# Side-chain requirements for an antibody Fv against holo-[acyl-carrier-protein] synthase

The surface covered by the binder consisted of helices and adjoining loops, where lysines and arginines lay among hydrophobic side chains. It belonged to bacterial holo-[acyl-carrier-protein] synthase, and the binder was an antibody Fv. All structures and outcomes were computed rather than measured, so every effect on binding should be read as a prediction.

Target sequence: MIFGIGVDIVKISRIKNMKSCDKFAKKILSDKELSNFNELDENSKISYLSKQFAAKEAFSKAFGTGISGDVRLKEIRILRNENGKPYMHAGKVLKKHMDNLGIREAHVSLSDEDNYVIAYALLER

Starting design: VH: EVQLVESGGGLVQPGGSLKLSCAASGFTFSDYGMNWVRQAPGKGLEWVARINSKSNNYDTYYADSVKDRFTISRDDSKNTAYLQMNNLKTEDTAVYYCARSDDSDSYDLPYWGQGTLVTVSS VL: QTVVTQEPSLTVSPGGTVTLTCGSSTGAIDFFDYLNWVQQKPGQAPRGLIGSDMGRFSGTPARFSGSLLGGKAALTLSGVQPEDEAEYYCLLDLPNGAVFGGGTKLTVL

In silico complex, binder last:
């Protein structure tokens, strides 16, 4: 049963034109994600950060509350499996929140073109 | 165990100068940005200045109200931040707090000192 | 000149819920903005409460939560305690500095 869905679109130039994408990365990324980010070249950093932000925003919308309390962007961790497929791994606080809501599954899909990233998030009971 | 201790406050006449110190302990001082924030008697908080850590080139930033009169600096070997205040005015009368950023160039201020009083009066 | 606006004062009963807001004169506050929350109890130095990532700093009680609401930053206290009586400031980062809001005096009756 679907608990919620969320979609977000990010204009990549908004990330590219920031004074410091490293500062924004520290704001939104978990330690694991930040480690991956720090090993990327500059263009790859912008693309990665755009994808991570879009996915995290899509999940915050799927929860129905946006970013607040137990639904924080660092707790919504967007990782890749060995085939490069994105998946969401909840931090401890978010996992407890999901358990309290009866949410058992999380799905994410990303698509991008030159200037845009779109993310789709789905939460299941 | 993060501790910030301000010193150097006192009474000074308009047009005078004063240098404040903020002695830091309980953390690796060189990793964090440092800020000065003041509070005039009965008033709210006013951000005054920020100095970034070495990893962000020690860049400095000032409120318009103090630009060209105040200079923020730091000495990482002494774990100390400073605020040199020149050409002081009566409106500079306040309790001056130092506050540690959450990282090298962060605007988040989790830790604060107890403050030092500066009185600018004839 | 960017002006950050907060409610001058709010009152809440013990156990109640209250939301403090922080608005910018330059436009809506969104997650690309950097804003944090500071508490100052009477006669005390300030302390940080909530970071720009909406996360609680160490030592901040769980009853405090940060969010974005209607183009403003929001601080919500759920289950307010008498010791929460304080002034609450938001601090908005700017390209070449930062600016505090005027502060909200929270009275717990």
């Amino acid at each position: 049963m679907i608990f919620g869905i969320g979609v977000d679109i990010v204009k990549i130039s908004r990330i590219k034109n920031m004074k410091s994408c490293d500062k924004f990365a520290k704001k939104i990324l978990s330690d694991k994600e930040l480690s991956n980010f720090n090993e990327l070249d500059e263009n790859s950093k912008i693309s990665y950060l755009s994808k991570q932000f879009a996915a995290k925003e899509a999940f915050s919308k799927a929860f129905g509350t946006g970013i607040s309390g137990d639904v924080r962007l660092k707790e919504i961790r967007i990782l890749r499996n060995e085939n490069g497929k994105p998946y969401m791994h909840a931090g401890k606080v978010l996992k407890k929140h999901m358990d309290n809501l009866g949410i058992r599954e999380a799905h994410v899909s990303l698509s991008d073109e030159d200037n845009y990233v779109i993310a789709y998030a789905l939460l299941e009971r | 165990e993060v501790q910030l201790v301000e010193s150097g406050g006192g009474l000074v006449q308009p047009g005078g100068s004063l240098k404040l110190s903020c002695a830091a302990s309980g953390f690796t001082f060189s990793d964090y940005g440092m800020n000065w924030v003041r509070q005039a008697p009965g008033k709210g908080l006013e951000w005054v200045a920020r100095i970034n850590s070495k990893s962000n080139n020690y860049d400095t930033y000032y409120a318009d109200s103090v630009k060209d009169r105040f200079t923020i600096s730091r000495d990482d070997s002494k774990n100390t931040a400073y605020l040199q205040m020149n050409n002081l005015k009566t409106e500079d009368t306040a309790v001056y707090y130092c506050a540690r950023s959450d990282d090298s160039d962060s605007y988040d201020l989790p830790y604060w000192g107890q403050g030092t009083l500066v009185t600018v009066s004839s | 000149q960017t002006v950050v606006t907060q409610e001058p004062s709010l009152t809440v009963s013990p156990g109640g819920t209250v939301t403090l807001t922080c608005g910018s004169s330059t436009g809506a506050i969104d997650f690309f903005d950097y804003l944090n929350w500071v508490q100052q109890k009477p006669g005390q130095a300030p302390r940080g409460l909530i970071g720009s990532d909406m996360g609680r700093f160490s030592g901040t009680p769980a009853r405090f939560s940060g969010s974005l609401l209607g183009g403003k930053a929001a601080l919500t206290l759920s289950g307010v305690q008498p010791e929460d009586e304080a002034e609450y400031y938001c601090l908005l980062d700017l390209p070449n500095g930062a600016v505090f809001g005027g502060g909200t005096k929270l009275t717990v009756l």

Numbering runs sequentially along each chain, and binder residues are marked heavy or light. Each round mutated the incumbent, the best design so far, and was compared with it.

## 1. Light P95→D

The light P95→D mutation was predicted to leave affinity about the same, and it was not kept. Both residues at this CDR-L3 position made a backbone hydrogen bond to target K19. The aspartate gained no salt bridge, which may explain why its charge added little.

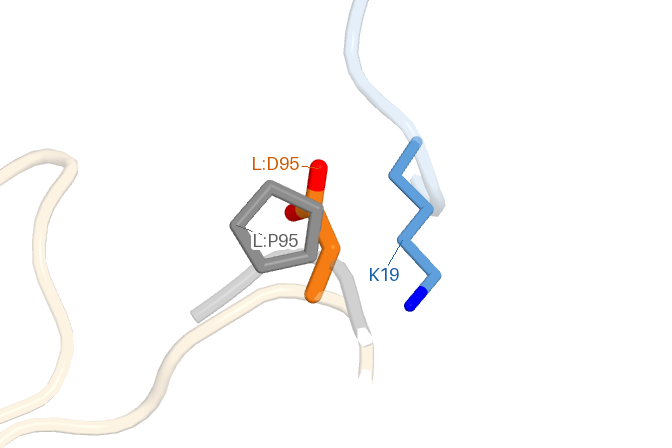
Light P95→D beside target K19, with the old side chain in gray, the new one in orange and the target in blue. The close-ups each come from a single predicted structure, whose polar contacts are dashed; only those that persist from model to model count as bonds in the text.

## 2. Light R56→Q

Introducing light R56→Q lowered predicted affinity, so the arginine stayed. It had sat in CDR-L2 near the like charge of target R72, whereas glutamine made no lasting contact. Removing a repulsion would ordinarily help, and the contacts did not explain the loss.

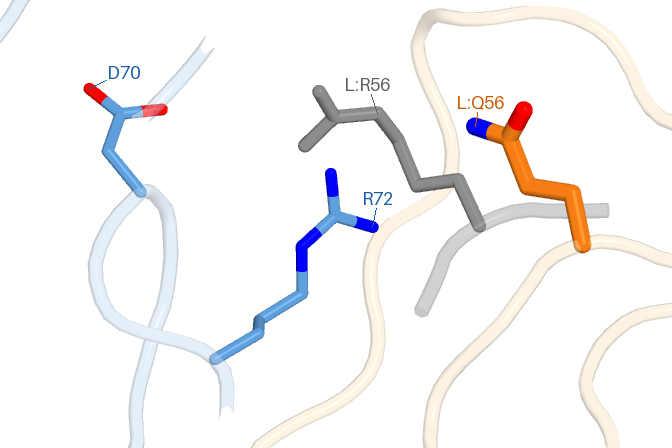
Light R56→Q with target D70 and R72.

## 3. Light F32→V

With light F32→V, modelled affinity fell sharply, and the starting design remained the incumbent. The CDR-L1 phenylalanine had rested against target R14, M18, F24 and F53, while the variant could not be placed reliably on the target. Valine was probably too small to span this largely hydrophobic patch.

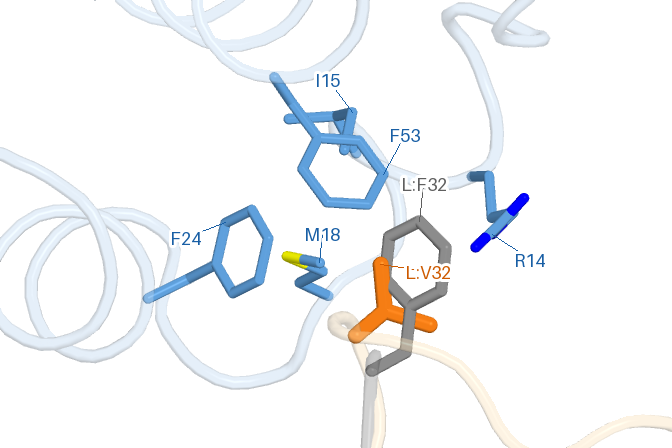
Light F32→V with target R14, I15, M18, F24 and F53.

## 4. Heavy Y107→W, light F31→V and light P95→D

When the binder underwent heavy Y107→W, light F31→V and light P95→D, its complex was predicted to form more readily, and all three were carried forward. In CDR-L1, light V31 retained the backbone hydrogen bond to target K27 and the packing against F53 and I67, but gave up packing against K27, I28 and L73. Heavy W107 in CDR-H3 grazed target K23, where tyrosine had made no steady contact, and light D95 kept the backbone bond to target K19.

Elsewhere, heavy D105 gained a salt bridge to target K26 and light M54 met target R72. Light Y34 stopped packing against target F24, and light R56 no longer lay near R72. Light P95→D had been neutral alone, which pointed toward the other two mutations without separating them.

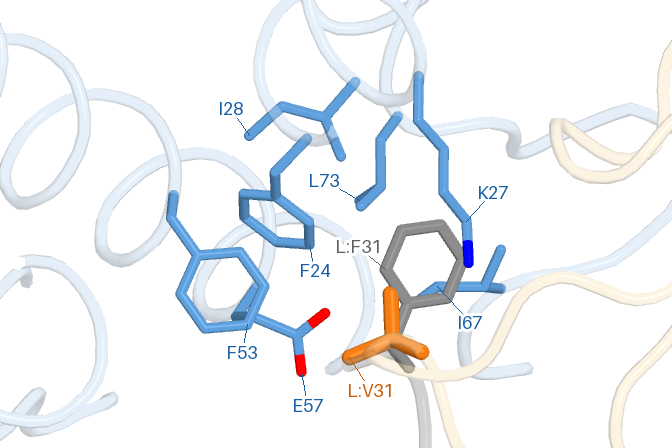
Light F31→V amid target residues including K27, I28, F53, I67 and L73.

## 5. Light V31→W, Y34→W and D95→E

Following light V31→W, Y34→W and D95→E, the modelled complex was far less stable, and the incumbent stood. Light V31 had lain against target F53 and I67, and light D95 had bonded to target K19. Light Y34, in CDR-L1, had packed against target K23 and K27 and hydrogen-bonded to the F24 backbone. No dependable binding mode emerged for the variant. Two tryptophans may have crowded the loop, although no mutation was isolated.

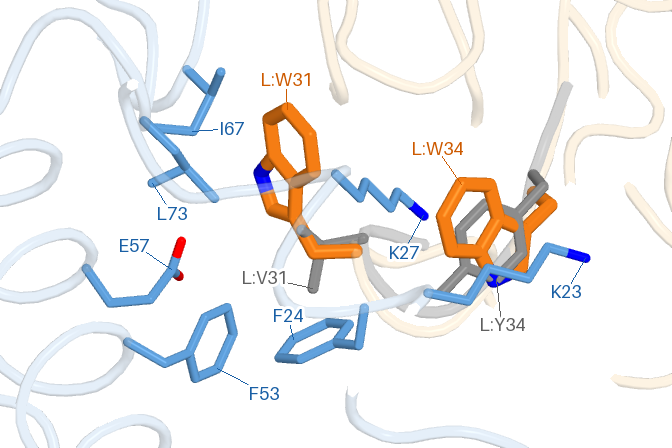
Light V31→W and Y34→W with nearby target residues, including K23, F24, K27, F53 and I67.

## 6. Light V31→W and G55→Y

The light V31→W and G55→Y mutations severely compromised predicted affinity and were discarded. Light V31 had contacted target K27, F53 and I67, while light G55 in CDR-L2 had only brushed target R72. The new contacts could not be assigned with confidence. A second loss involving light W31 suggested that the site accepted valine or phenylalanine more easily than an indole, though replacing the flexible glycine could also have been costly.

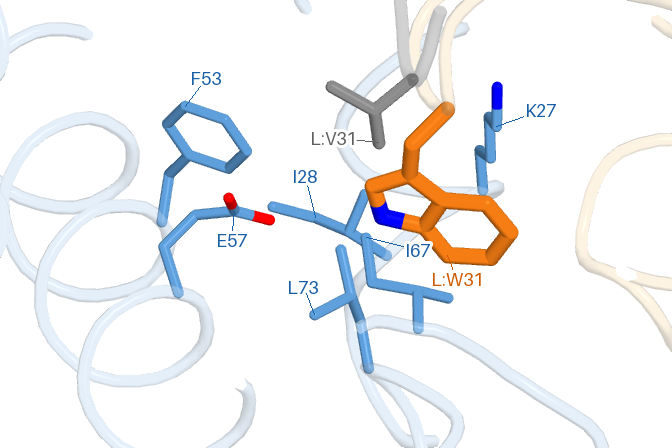
Light V31→W, superimposed on the incumbent's pose, with target K27, I28, F53, E57, I67 and L73.

## 7. Heavy D105→Y and light F32→L

Introducing heavy D105→Y and light F32→L greatly lowered computed affinity, and neither was retained. The variant had no well-defined position on the target. It lacked both the CDR-H3 carboxylate that had paired with target K26 and the ring that had covered target R14, M18, F24 and F53. As in round 3, an aliphatic side chain may have been a poor substitute for that ring, but the lost charge confounded the comparison.

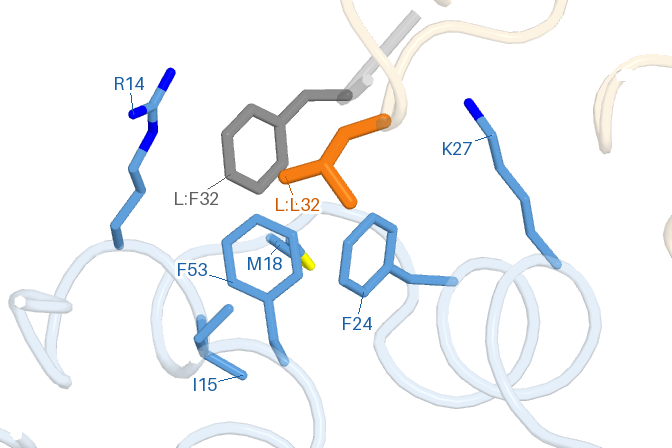
Light F32→L, superimposed on the incumbent's pose, with target R14, I15, M18, F24, K27 and F53.

## 8. Light D33→L and D95→G

With light D33→L and D95→G, predicted affinity fell steeply, leaving the incumbent in place. These aspartates, in CDR-L1 and CDR-L3, had made backbone hydrogen bonds to target K27 and K19, respectively, and the variant yielded no trustworthy complex. Backbone contacts alone did not explain the loss. Altered loop shape or reduced negative charge opposite a basic surface were possible causes.

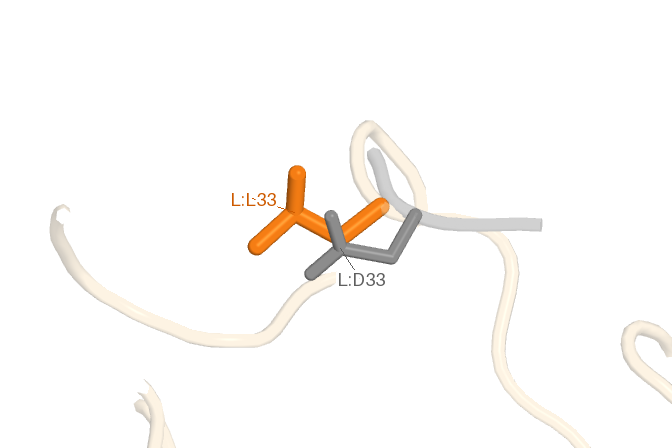
Light D33→L, with no target residue near enough to be drawn.

## 9. Heavy W107→Q and light M54→L

When the binder underwent heavy W107→Q and light M54→L, its complex was expected to form far more readily, and this variant became the incumbent. Heavy Q107 lost the tryptophan's marginal contact with target K23. In CDR-L2, light L54 lay against target I67, S68 and R72, where methionine had reached only R72.

Heavy D103 replaced heavy D105 in the salt bridge to target K26, heavy D105 made a backbone hydrogen bond to target K23, and heavy R50 approached that lysine's like charge. A closer fit of branched leucine against the target loop was plausible, but the rearranged CDR-H3 contacts could equally have contributed.

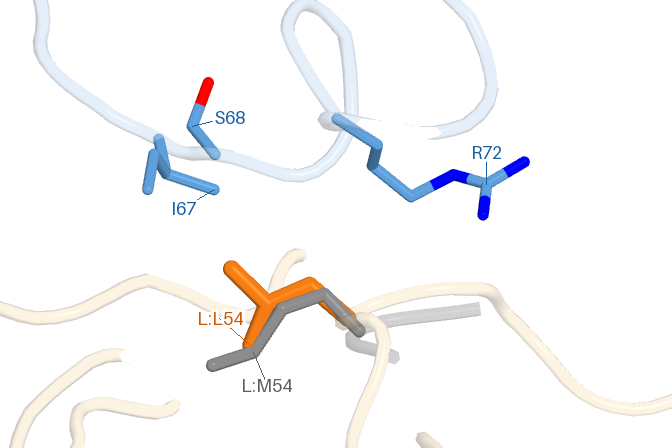
Light M54→L with target I67, S68 and R72.

## 10. Light F32→M, Y34→W and G55→S

Following light F32→M, Y34→W and G55→S, the complex was predicted to be much less stable, and none was adopted. The two original rings had together covered target R14, M18, K23, F24, K27 and F53, with the glycine skimming R72. The variant's placement was too uncertain to interpret. Its loss fitted a need for phenylalanine at light 32, although light W34 had also accompanied an earlier decline.

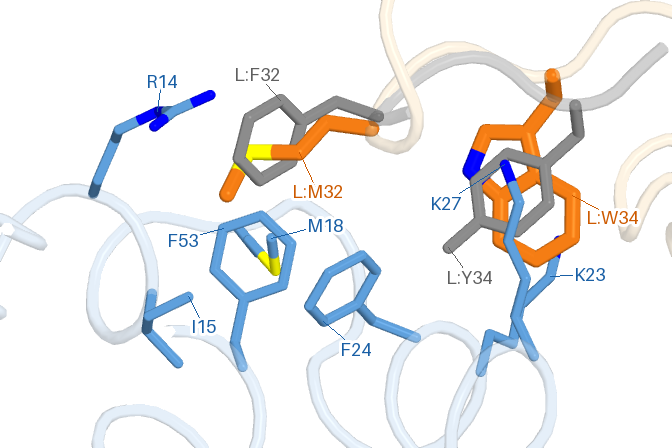
Light F32→M and Y34→W among target residues including R14, M18, K23, F24, K27 and F53.

## 11. Light D53→E, L54→A and D93→G

The light D53→E, L54→A and D93→G mutations strongly compromised modelled affinity and were set aside. Light D53 in CDR-L2 had packed against target K27 and K74 and formed salt bridges with R72 and K74. Light L54 had covered target I67, S68 and R72, and light D93 in CDR-L3 had paired with target K23. No reliable arrangement replaced these contacts. Alanine presumably sacrificed packing and glycine a salt bridge, while the effect of the longer acid remained unknown.

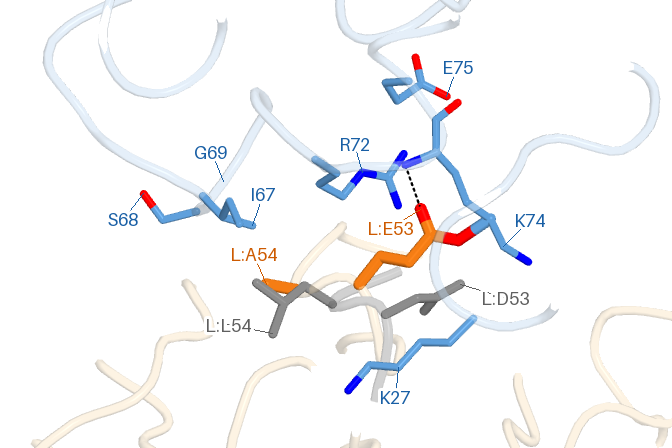
Light D53→E and L54→A with target residues including K27, I67, S68, R72 and K74.

## 12. Heavy D105→E, light Y34→W and light D53→Q

Introducing heavy D105→E, light Y34→W and light D53→Q lowered expected affinity drastically, so the incumbent was unchanged. Heavy D105 had bonded to target K23, light Y34 had engaged K23, F24 and K27, and light D53 had paired with R72 and K74. The variant's contacts were unresolved. Neutral glutamine could not preserve those salt bridges, and every variant containing light W34 had fared poorly, so either mutation might have been responsible.

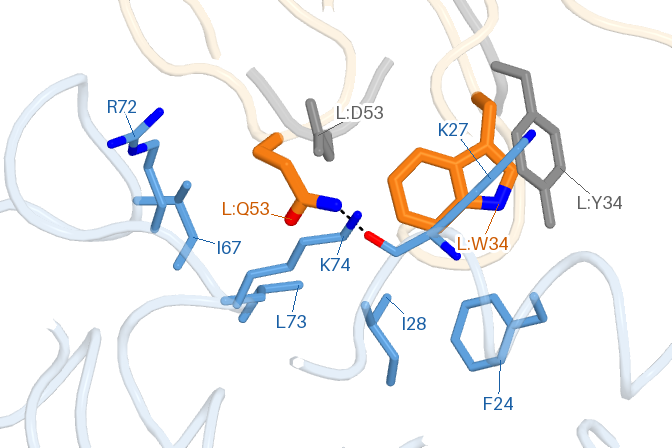
Light D53→Q and Y34→W with target residues including F24, K27, R72 and K74.

## 13. Light D93→E

With light D93→E, predicted affinity rose, and the variant became the incumbent. Glutamate preserved the salt bridge to target K23, and heavy D105 gained one to the same lysine. The extra methylene may have let both acids engage that charge at once.

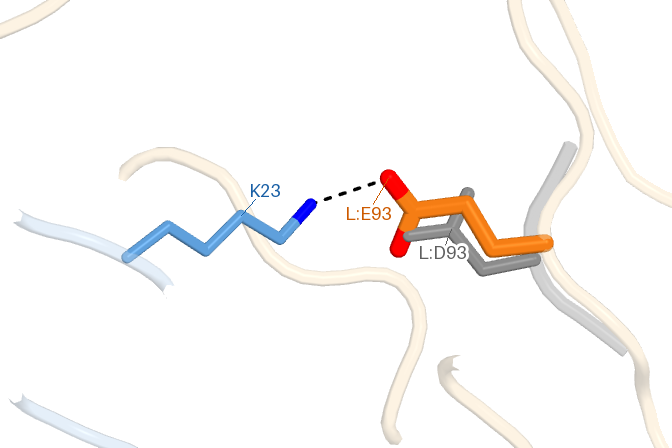
Light D93→E with target K23.

## 14. Heavy D102→Y, light D33→N and light N96→D

When the binder underwent heavy D102→Y, light D33→N and light N96→D, its complex was predicted to form less readily, and the mutations were dropped. Light N33 kept the backbone hydrogen bond to target K27. Heavy 102 in CDR-H3 and light 96 in CDR-L3 made no persistent contact before or after. Heavy D105, however, switched its salt bridge from target K23 to K26. That shift or the reduced net negative charge might have explained the decline.

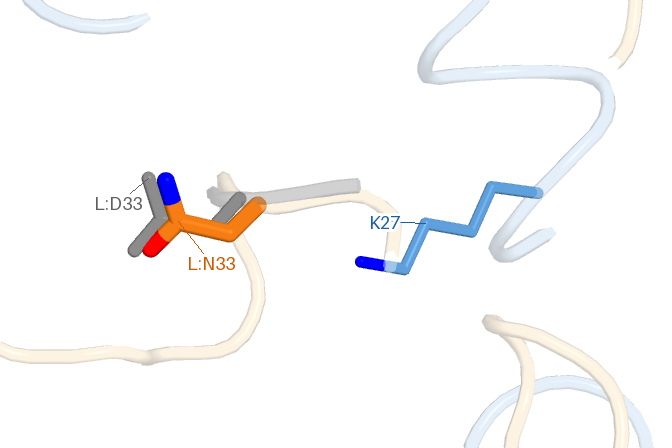
Light D33→N with target K27.

## The resulting design and what the target favored

The best design came from round 13 and was predicted to bind far better than the start. It carried heavy Y107→Q and light F31→V, M54→L, D93→E and P95→D.

Final design: VH: EVQLVESGGGLVQPGGSLKLSCAASGFTFSDYGMNWVRQAPGKGLEWVARINSKSNNYDTYYADSVKDRFTISRDDSKNTAYLQMNNLKTEDTAVYYCARSDDSDSQDLPYWGQGTLVTVSS VL: QTVVTQEPSLTVSPGGTVTLTCGSSTGAIDVFDYLNWVQQKPGQAPRGLIGSDLGRFSGTPARFSGSLLGGKAALTLSGVQPEDEAEYYCLLELDNGAVFGGGTKLTVL

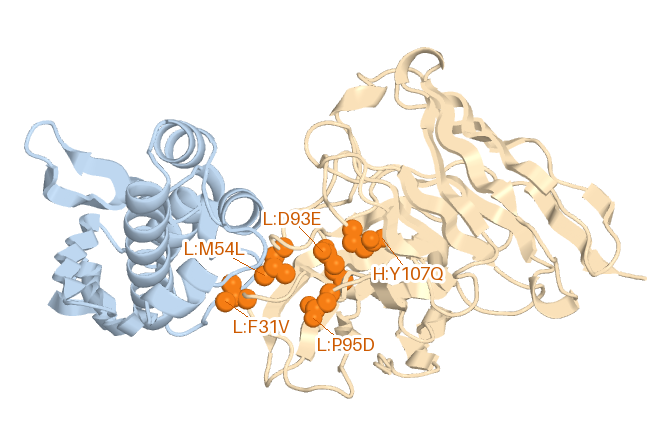
The whole final complex, with the target in pale blue, the binder in pale orange and side chains differing from the start as orange spheres.

The predictions favored a hydrophobic center supplied by the light chain. Phenylalanine at light 32, against target M18, F24 and F53, had the clearest support. Valine at light 31, tyrosine at light 34 and leucine at light 54 completed the packing, although their evidence came only from combined mutations.

Around this center, the models favored acids facing the target's basic residues: light D30 at R14, light D53 at K74, heavy D103 at K26, and both light E93 and heavy D105 at K23. Among these, only the preference for glutamate over aspartate at light 93 was tested alone. The predictions argued against nonaromatic replacements at light 32 and glutamine at light 56 and, less certainly, against tryptophan at light 31 or 34 and the removal of interface carboxylates.